The target is a peroxiredoxin, with this sequence: MSKLAIIVREDAYDRILTPLAFAYLGTASDMEVDMLFVNWAAKILTKGGAENLKVSQEHEGSDEMVKAKVAEAGLSTDIYENIKTLKATGKVRMYVCSLAASIFGVTRENLVPEAEDIVGATWFLLEKAEKADTVLTF

The starting nanobody, numbered sequentially along its chain, is: QVQLQESGGGLVQAGGSLRLSCAASGSTISTSIMGWYRQAPGKEREFVAAILFGDITAYADSVKGRFTISRDNAKNTVYLQMNSLKPEDTAVYYCAVQKLRDPTKRYWGQGTQVTVSS

Computed backbone of the complex, before any changes:
């Protein structure tokens, strides 16, 4: 069984699309997918935290165009809907890095139910990333 | 209702090439994950290749560099170009679709036989 590890660093609407796409592809590829949300991206897995994400600063003003293209691709334009959908496959597990949780105020109480847990980077490195066939960072 | 029709299978000598096609109806491939899978006699069905929007692709290690998945959205058809075929590629090849809005379900074609002689 192939294993894919994905590290997600950024919370910009346009930049989160690629790690989501690879997670979807993993569900078709007979993979187990483990995703670690670090840095500002940690807040995406909080209740309400995936709402109202903005496109990246260098692409400011393109939000409506990007959302239209996301819909054309068959994805929900609501990032939290994609998180729920990926979790429902049973093939995708999403974690928040404990350092990022401390910095950005992510707690087990404000974590969305689709997130597995807040975990240490060393745990993710040794138990997921080192055992994965592929590691991608976005 | 989703229907998938594979074609292009057959008998080929080792080192040869085949191109498989999968025509879809009842689902739009441009909004789906399309994949190829194969099942050799006495073995479990295994992943071969998948394609997603933006031509993002994934391949099984055993076929990387030899097989190429592609699609034609206007024809609602996905392809698998198989080069440098080996006897171990002998299998029934299945096309499958997963809708992005409901990837918990995978819809299968009936399969096409590929036989690679040594």

All structures and binding outcomes here are computed predictions, with no measured affinities behind them.

## Round 1: positions 56 and 58

Changing the binder's isoleucine 56 to leucine and alanine 58 to leucine, both in CDR2, is expected to give a stronger binder. Ile56 only grazes the target's Ala21 and Leu25, whereas Leu56 rests against Phe22. Leu58 keeps alanine's contact with target Leu25 and also reaches Met31. Fuller coverage of this hydrophobic patch probably explains the gain, and both replacements are carried forward.

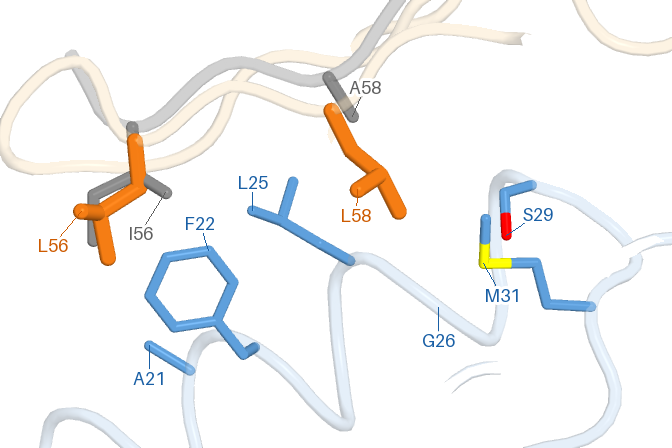
Isoleucine 56 and alanine 58 to leucine near target Phe22, Leu25 and Met31, with old side chains gray, new ones orange and target residues blue. Dashes in these pictures mark polar contacts in a single prediction; some don't hold up in repeat predictions, and the text doesn't count them.

## Round 2: positions 50 and 52

With alanine 50 to valine and leucine 52 to valine in CDR2, a much weaker binder is expected. Val50 presses on target Leu25 and Ala28, which alanine scarcely reaches, but the shorter Val52 loses target Ala21. The binder's Leu58 also leaves target Leu25, so the pair may disturb neighboring packing. Neither is kept.

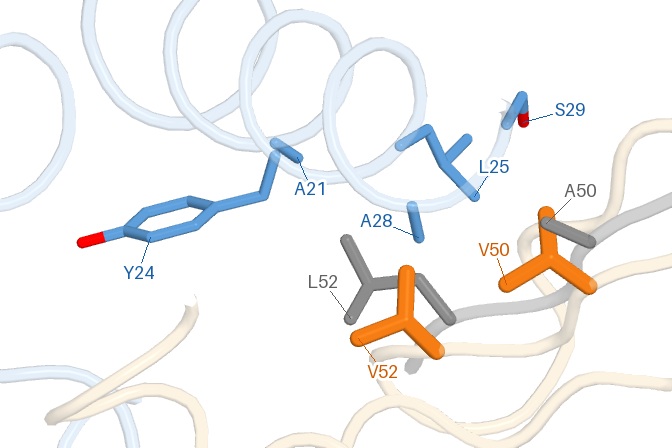
Alanine 50 and leucine 52 to valine, beside target Ala21, Leu25 and Ala28.

## Round 3: positions 31 and 52

Threonine 31 to valine in CDR1, with leucine 52 to valine, leaves expected binding about unchanged. Val31 touches target Ala73 and Gly74 as threonine does, and Val52 again loses target Ala21. Unless Val31 compensates, the previous loss probably arises from Val50 or its pairing with Val52. The round 1 design remains the best design so far.

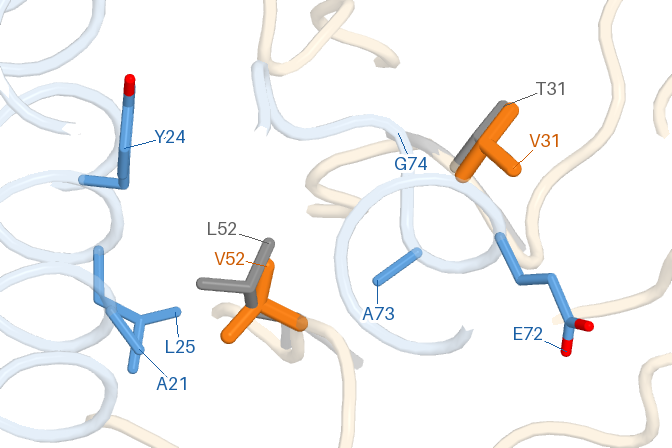
Threonine 31 and leucine 52 to valine, with target Ala21, Leu25, Ala73 and Gly74.

## Round 4: positions 56 and 103

A weaker binder is expected from leucine 56 to isoleucine together with proline 103 to valine in CDR3. Ile56 holds target Phe22 and adds Leu25. Pro103 lies against the target's Tyr24, Thr85 and Thr89, whereas valine keeps only Tyr24. Proline's rigid ring may help seat the loop, though either replacement could be responsible. Both are dropped.

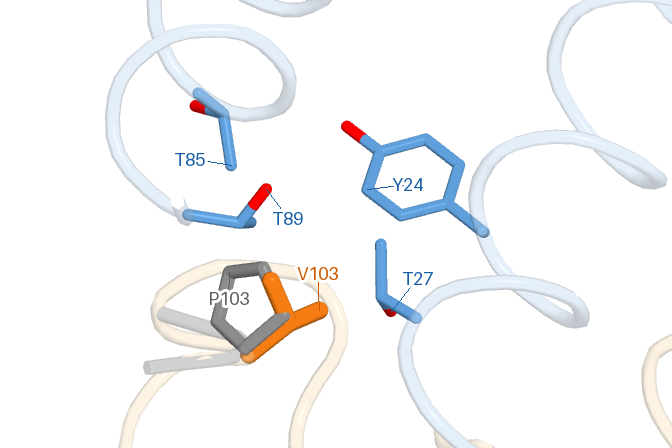
Proline 103 to valine, near target Tyr24, Thr85 and Thr89.

## Round 5: positions 53 and 103

The variant with phenylalanine 53 to histidine in CDR2 and proline 103 to phenylalanine is expected to be a far weaker binder. Phe53 covers target Ala21, Ala73 and Leu75, but the more polar histidine retains only Ala73. Phe103 exchanges target Thr85 for Thr27. Lost hydrophobic contact and an altered loop may both contribute, and the pair is discarded.

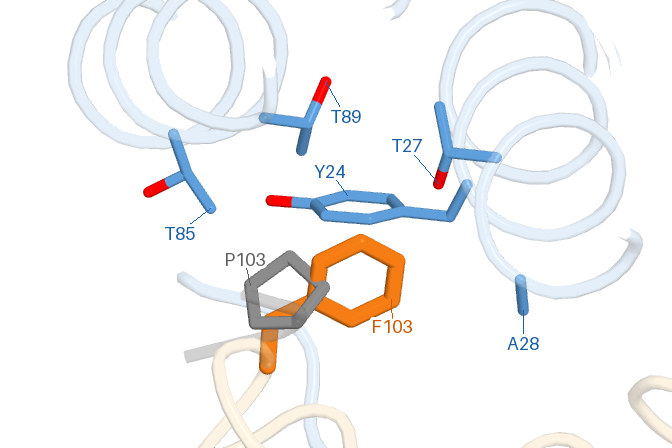
Proline 103 to phenylalanine, among target Tyr24, Thr27, Thr85 and Thr89.

## Round 6: position 56

Leucine 56 to histidine, made alone, is expected to weaken the binder. Histidine touches target Ala21 in place of Phe22, which suggests that a nonpolar side chain against that aromatic ring is worth more. Leu56 stays.

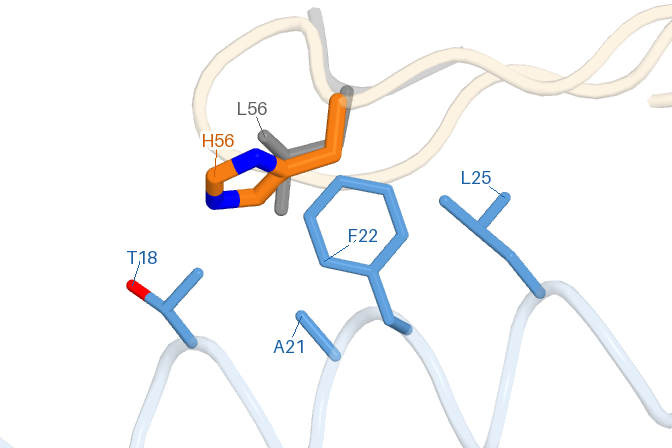
Leucine 56 to histidine, beside target Ala21 and Phe22.

## Round 7: position 104

Changing threonine 104 to phenylalanine in CDR3 yields what is expected to be a weaker binder. The ring keeps threonine's contact with target Thr89 and adds Ala88, but the binder's Pro103 loses target Tyr24 and its Phe47 loses target Ala28. The added bulk may shift the binder away from better contacts, and Thr104 is retained.

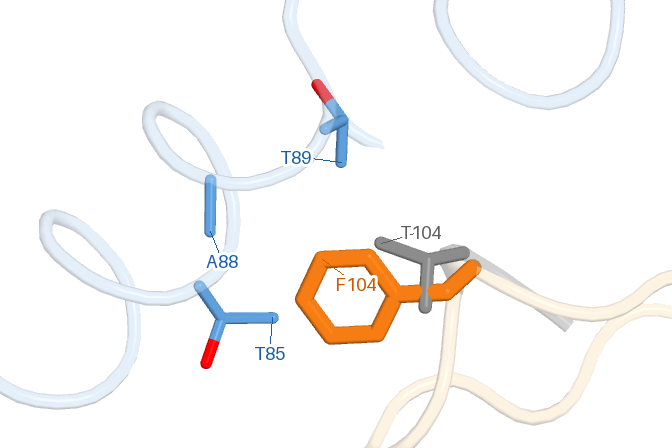
Threonine 104 to phenylalanine, near target Thr85, Ala88 and Thr89.

## Round 8: position 50

With alanine 50 to threonine, the design is expected to be a stronger binder. Where alanine hardly meets the target, threonine fits against its Leu25, Ala28 and Ser29 and hydrogen-bonds to Ser29. The binder's framework residue Phe47 also gains a backbone hydrogen bond to target Asp30. Threonine resembles the valine of round 2 in shape, so its hydroxyl plausibly supplies the advantage. This becomes the best design so far.

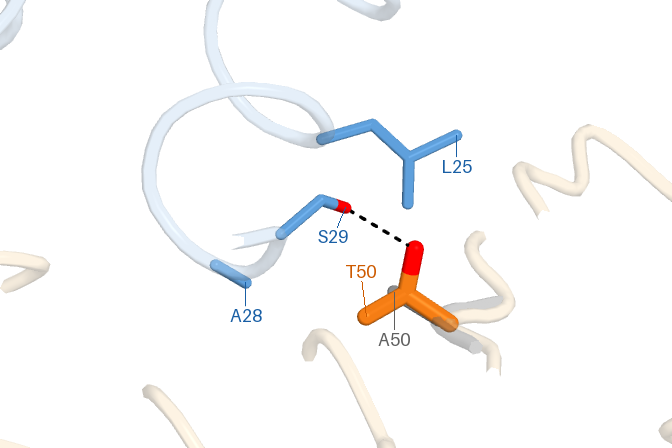
Alanine 50 to threonine, with target Leu25, Ala28 and Ser29.

## Round 9: positions 50 and 54

Threonine 50 to alanine, combined with glycine 54 to arginine in CDR2, is expected to make a weaker binder. The hydrogen bonds to target Ser29 and Asp30 disappear, while position 54 has no lasting contact in either form. Undoing round 8 could alone account for the loss, and neither replacement is adopted.

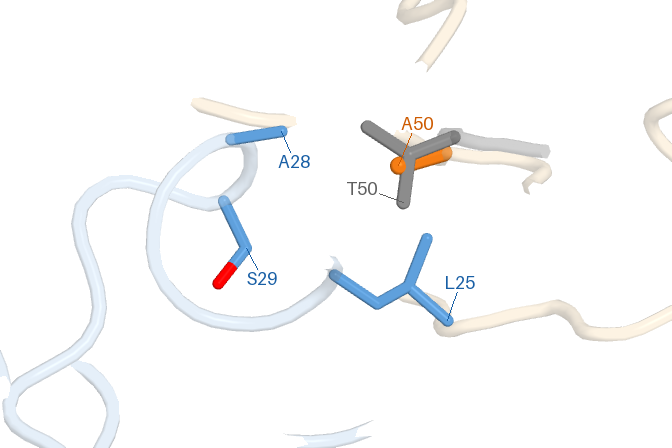
Threonine 50 to alanine, beside target Leu25, Ala28 and Ser29.

## Round 10: positions 52 and 104

A much weaker binder is expected from leucine 52 to tyrosine with threonine 104 to arginine. Beforehand, Leu52 lies on target Ala21 and Leu25, and Thr104 just brushes target Ala88 and Thr89. The variant cannot be placed reliably on the target, so no new contacts explain the loss. It is set aside.

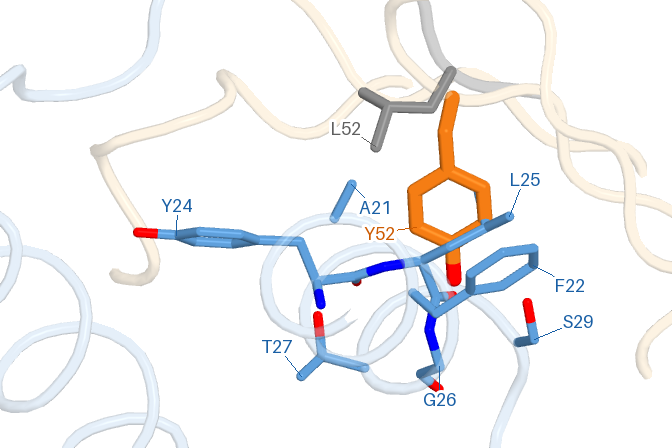
Leucine 52 to tyrosine, laid onto the earlier design's pose near target Ala21 and Leu25.

## Round 11: positions 50 and 99

The design with threonine 50 to alanine and lysine 99 to proline in CDR3 is expected to be a weaker binder. Ala50 again gives up the bond to target Ser29. Neither residue at binder position 99 steadily touches the target, so any effect of proline is probably indirect. The round 8 design stands.

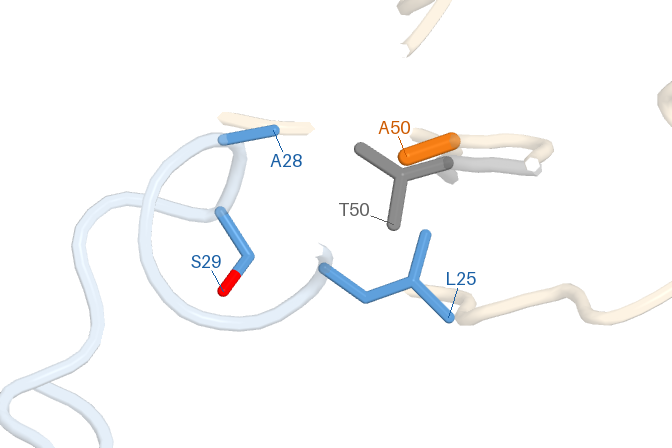
Threonine 50 to alanine, facing target Leu25, Ala28 and Ser29.

## Round 12: positions 103 and 106

Proline 103 to tryptophan and arginine 106 to glycine, both in CDR3, are expected to weaken the binder greatly. Arg106 forms a salt bridge with target Asp30 and a hydrogen bond to the Thr27 backbone, while Pro103 meets target Thr85 and Thr89. No dependable pose emerges for the variant, which is rejected. Removing the charge and adding a bulky ring are both plausible causes.

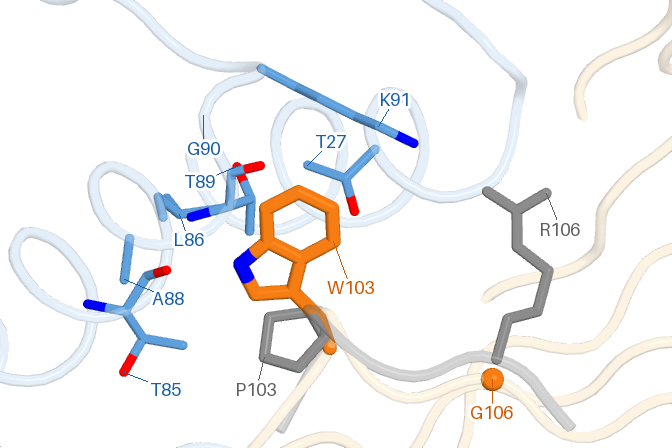
Proline 103 to tryptophan and arginine 106 to glycine, overlaid on the earlier pose near target Thr27, Thr85 and Thr89.

## Round 13: position 58

Leucine 58 to isoleucine is expected to produce a weaker binder. In the best design so far, Leu58 touches target Phe22, Leu25 and Met31, and isoleucine trades Phe22 for Ser29. Since the two are equal in size, shape appears to matter: leucine branches farther from the backbone and may reach the aromatic ring more easily. Leu58 is kept.

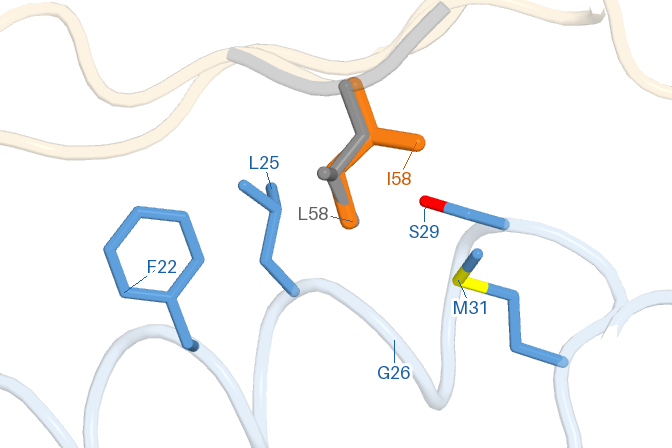
Leucine 58 to isoleucine, among target Phe22, Leu25, Ser29 and Met31.

## Round 14: positions 52 and 99

A stronger binder is expected from leucine 52 to tyrosine with lysine 99 to tyrosine. Tyr52 keeps target Ala21, gives up Leu25 and hydrogen-bonds to the backbone of Ala73. Position 99 still makes no steady contact. The new bond may outweigh several losses, including the bond from binder Phe47 to target Asp30, although an indirect contribution from Tyr99 cannot be excluded.

Tyr52 also appears in round 10, so that loss may stem from Arg104 or from the absence of Tyr99. Both tyrosines are carried forward.

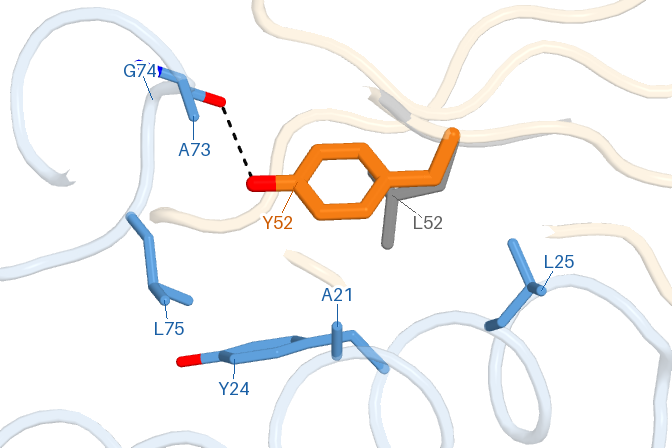
Leucine 52 to tyrosine, near target Ala21, Leu25 and Ala73.

## Round 15: positions 50 and 55

With threonine 50 to alanine and aspartate 55 to glycine in CDR2, the binder is expected to be far weaker. Position 50 loses its bond to target Ser29, and Tyr52 its bond to target Ala73. Position 55 has no stable contact before or after, but glycine might loosen the loop that presents Tyr52. Neither replacement is kept.

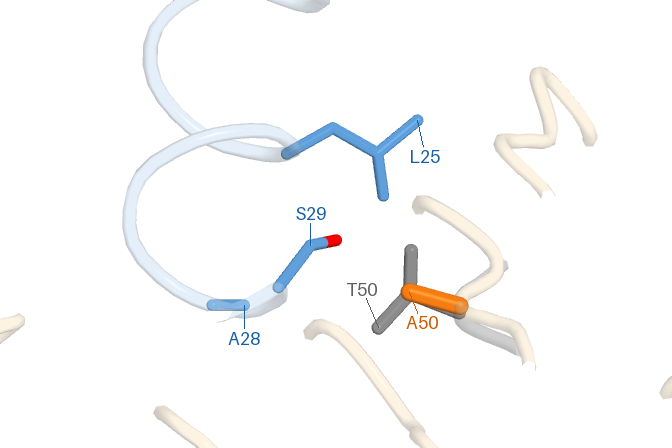
Threonine 50 to alanine, shown with target Leu25, Ala28 and Ser29.

## Round 16: positions 33 and 50

Isoleucine 33 to valine in CDR1, with threonine 50 to alanine, is expected to give a much weaker binder. Ile33 spans target Tyr24, Leu25 and Ala28, but valine reaches only Ala28, and Ala50 merely skims target Leu25 and Ser29. Both replacements thin the packing on one helix, so their costs may add. The round 14 design is retained.

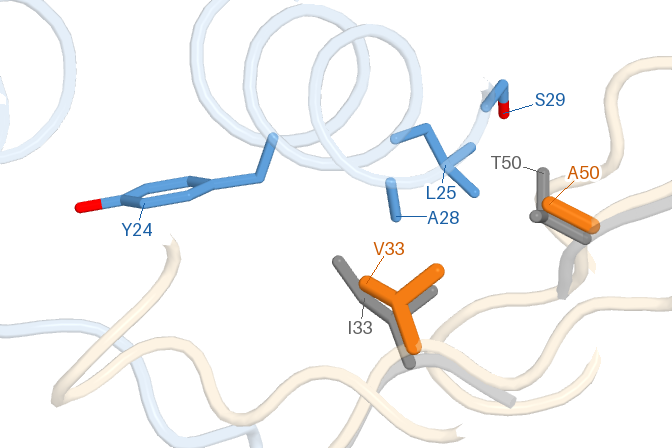
Isoleucine 33 to valine and threonine 50 to alanine, beside target Tyr24, Leu25, Ala28 and Ser29.

## Round 17: positions 52 and 103

Changing tyrosine 52 to glutamine and proline 103 to isoleucine is expected to leave a far weaker binder. The original residues engage the target's Ala21 and Ala73, and its Tyr24, Thr85 and Thr89, respectively. The variant's placement is too uncertain to show which contacts fail, and it is dropped.

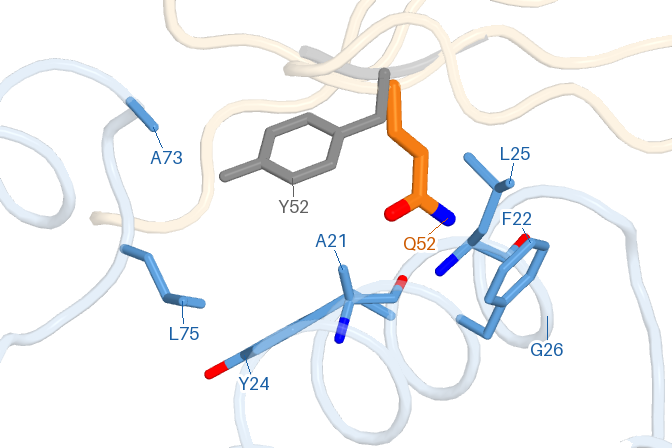
Tyrosine 52 to glutamine, superimposed on the earlier pose near target Ala21 and Ala73.

## The final design

The best design overall comes from round 14 and is expected to be a much stronger binder than the start. It carries Thr50, Tyr52, Leu56, Leu58 and Tyr99, and its interface is predicted with confidence.

Its sequence is: QVQLQESGGGLVQAGGSLRLSCAASGSTISTSIMGWYRQAPGKEREFVATIYFGDLTLYADSVKGRFTISRDNAKNTVYLQMNSLKPEDTAVYYCAVQYLRDPTKRYWGQGTQVTVSS

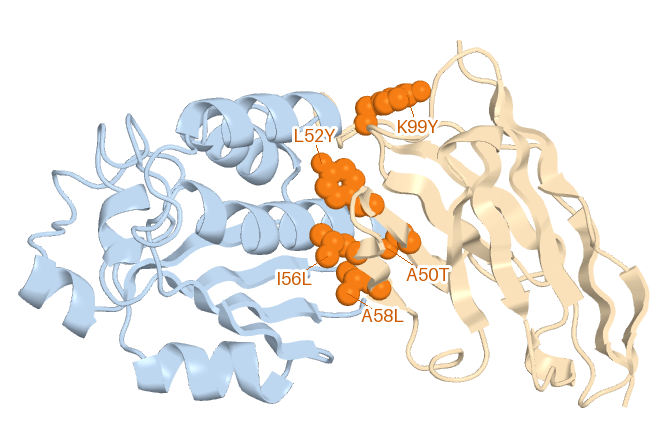
The final complex, with the target pale blue, the binder pale orange and side chains that differ from the start as orange spheres.

## What the predictions favor

The predictions favor close hydrophobic packing along the target helix from Ala21 to Ser29, supported by well-placed hydrogen bonds. Single replacements give the clearest evidence: binder position 50 prefers threonine, whose hydroxyl meets target Ser29, and positions 56 and 58 prefer leucines over target Phe22, Leu25 and Met31.

Paired replacements lend less certain support to the binder's Tyr52, bonded to the target's Ala73 backbone and accompanied by Tyr99. They likewise favor keeping the binder's hydrophobic Ile33 and Phe53, its compact Pro103 against target Tyr24, Thr85 and Thr89, and its positively charged Arg106 beside target Asp30.

The changes to avoid on the binder are a return to alanine at 50, histidine at 56, isoleucine at 58 and large side chains at 104. Every variant lacking Pro103 is also predicted to bind more weakly, though each carries a second replacement.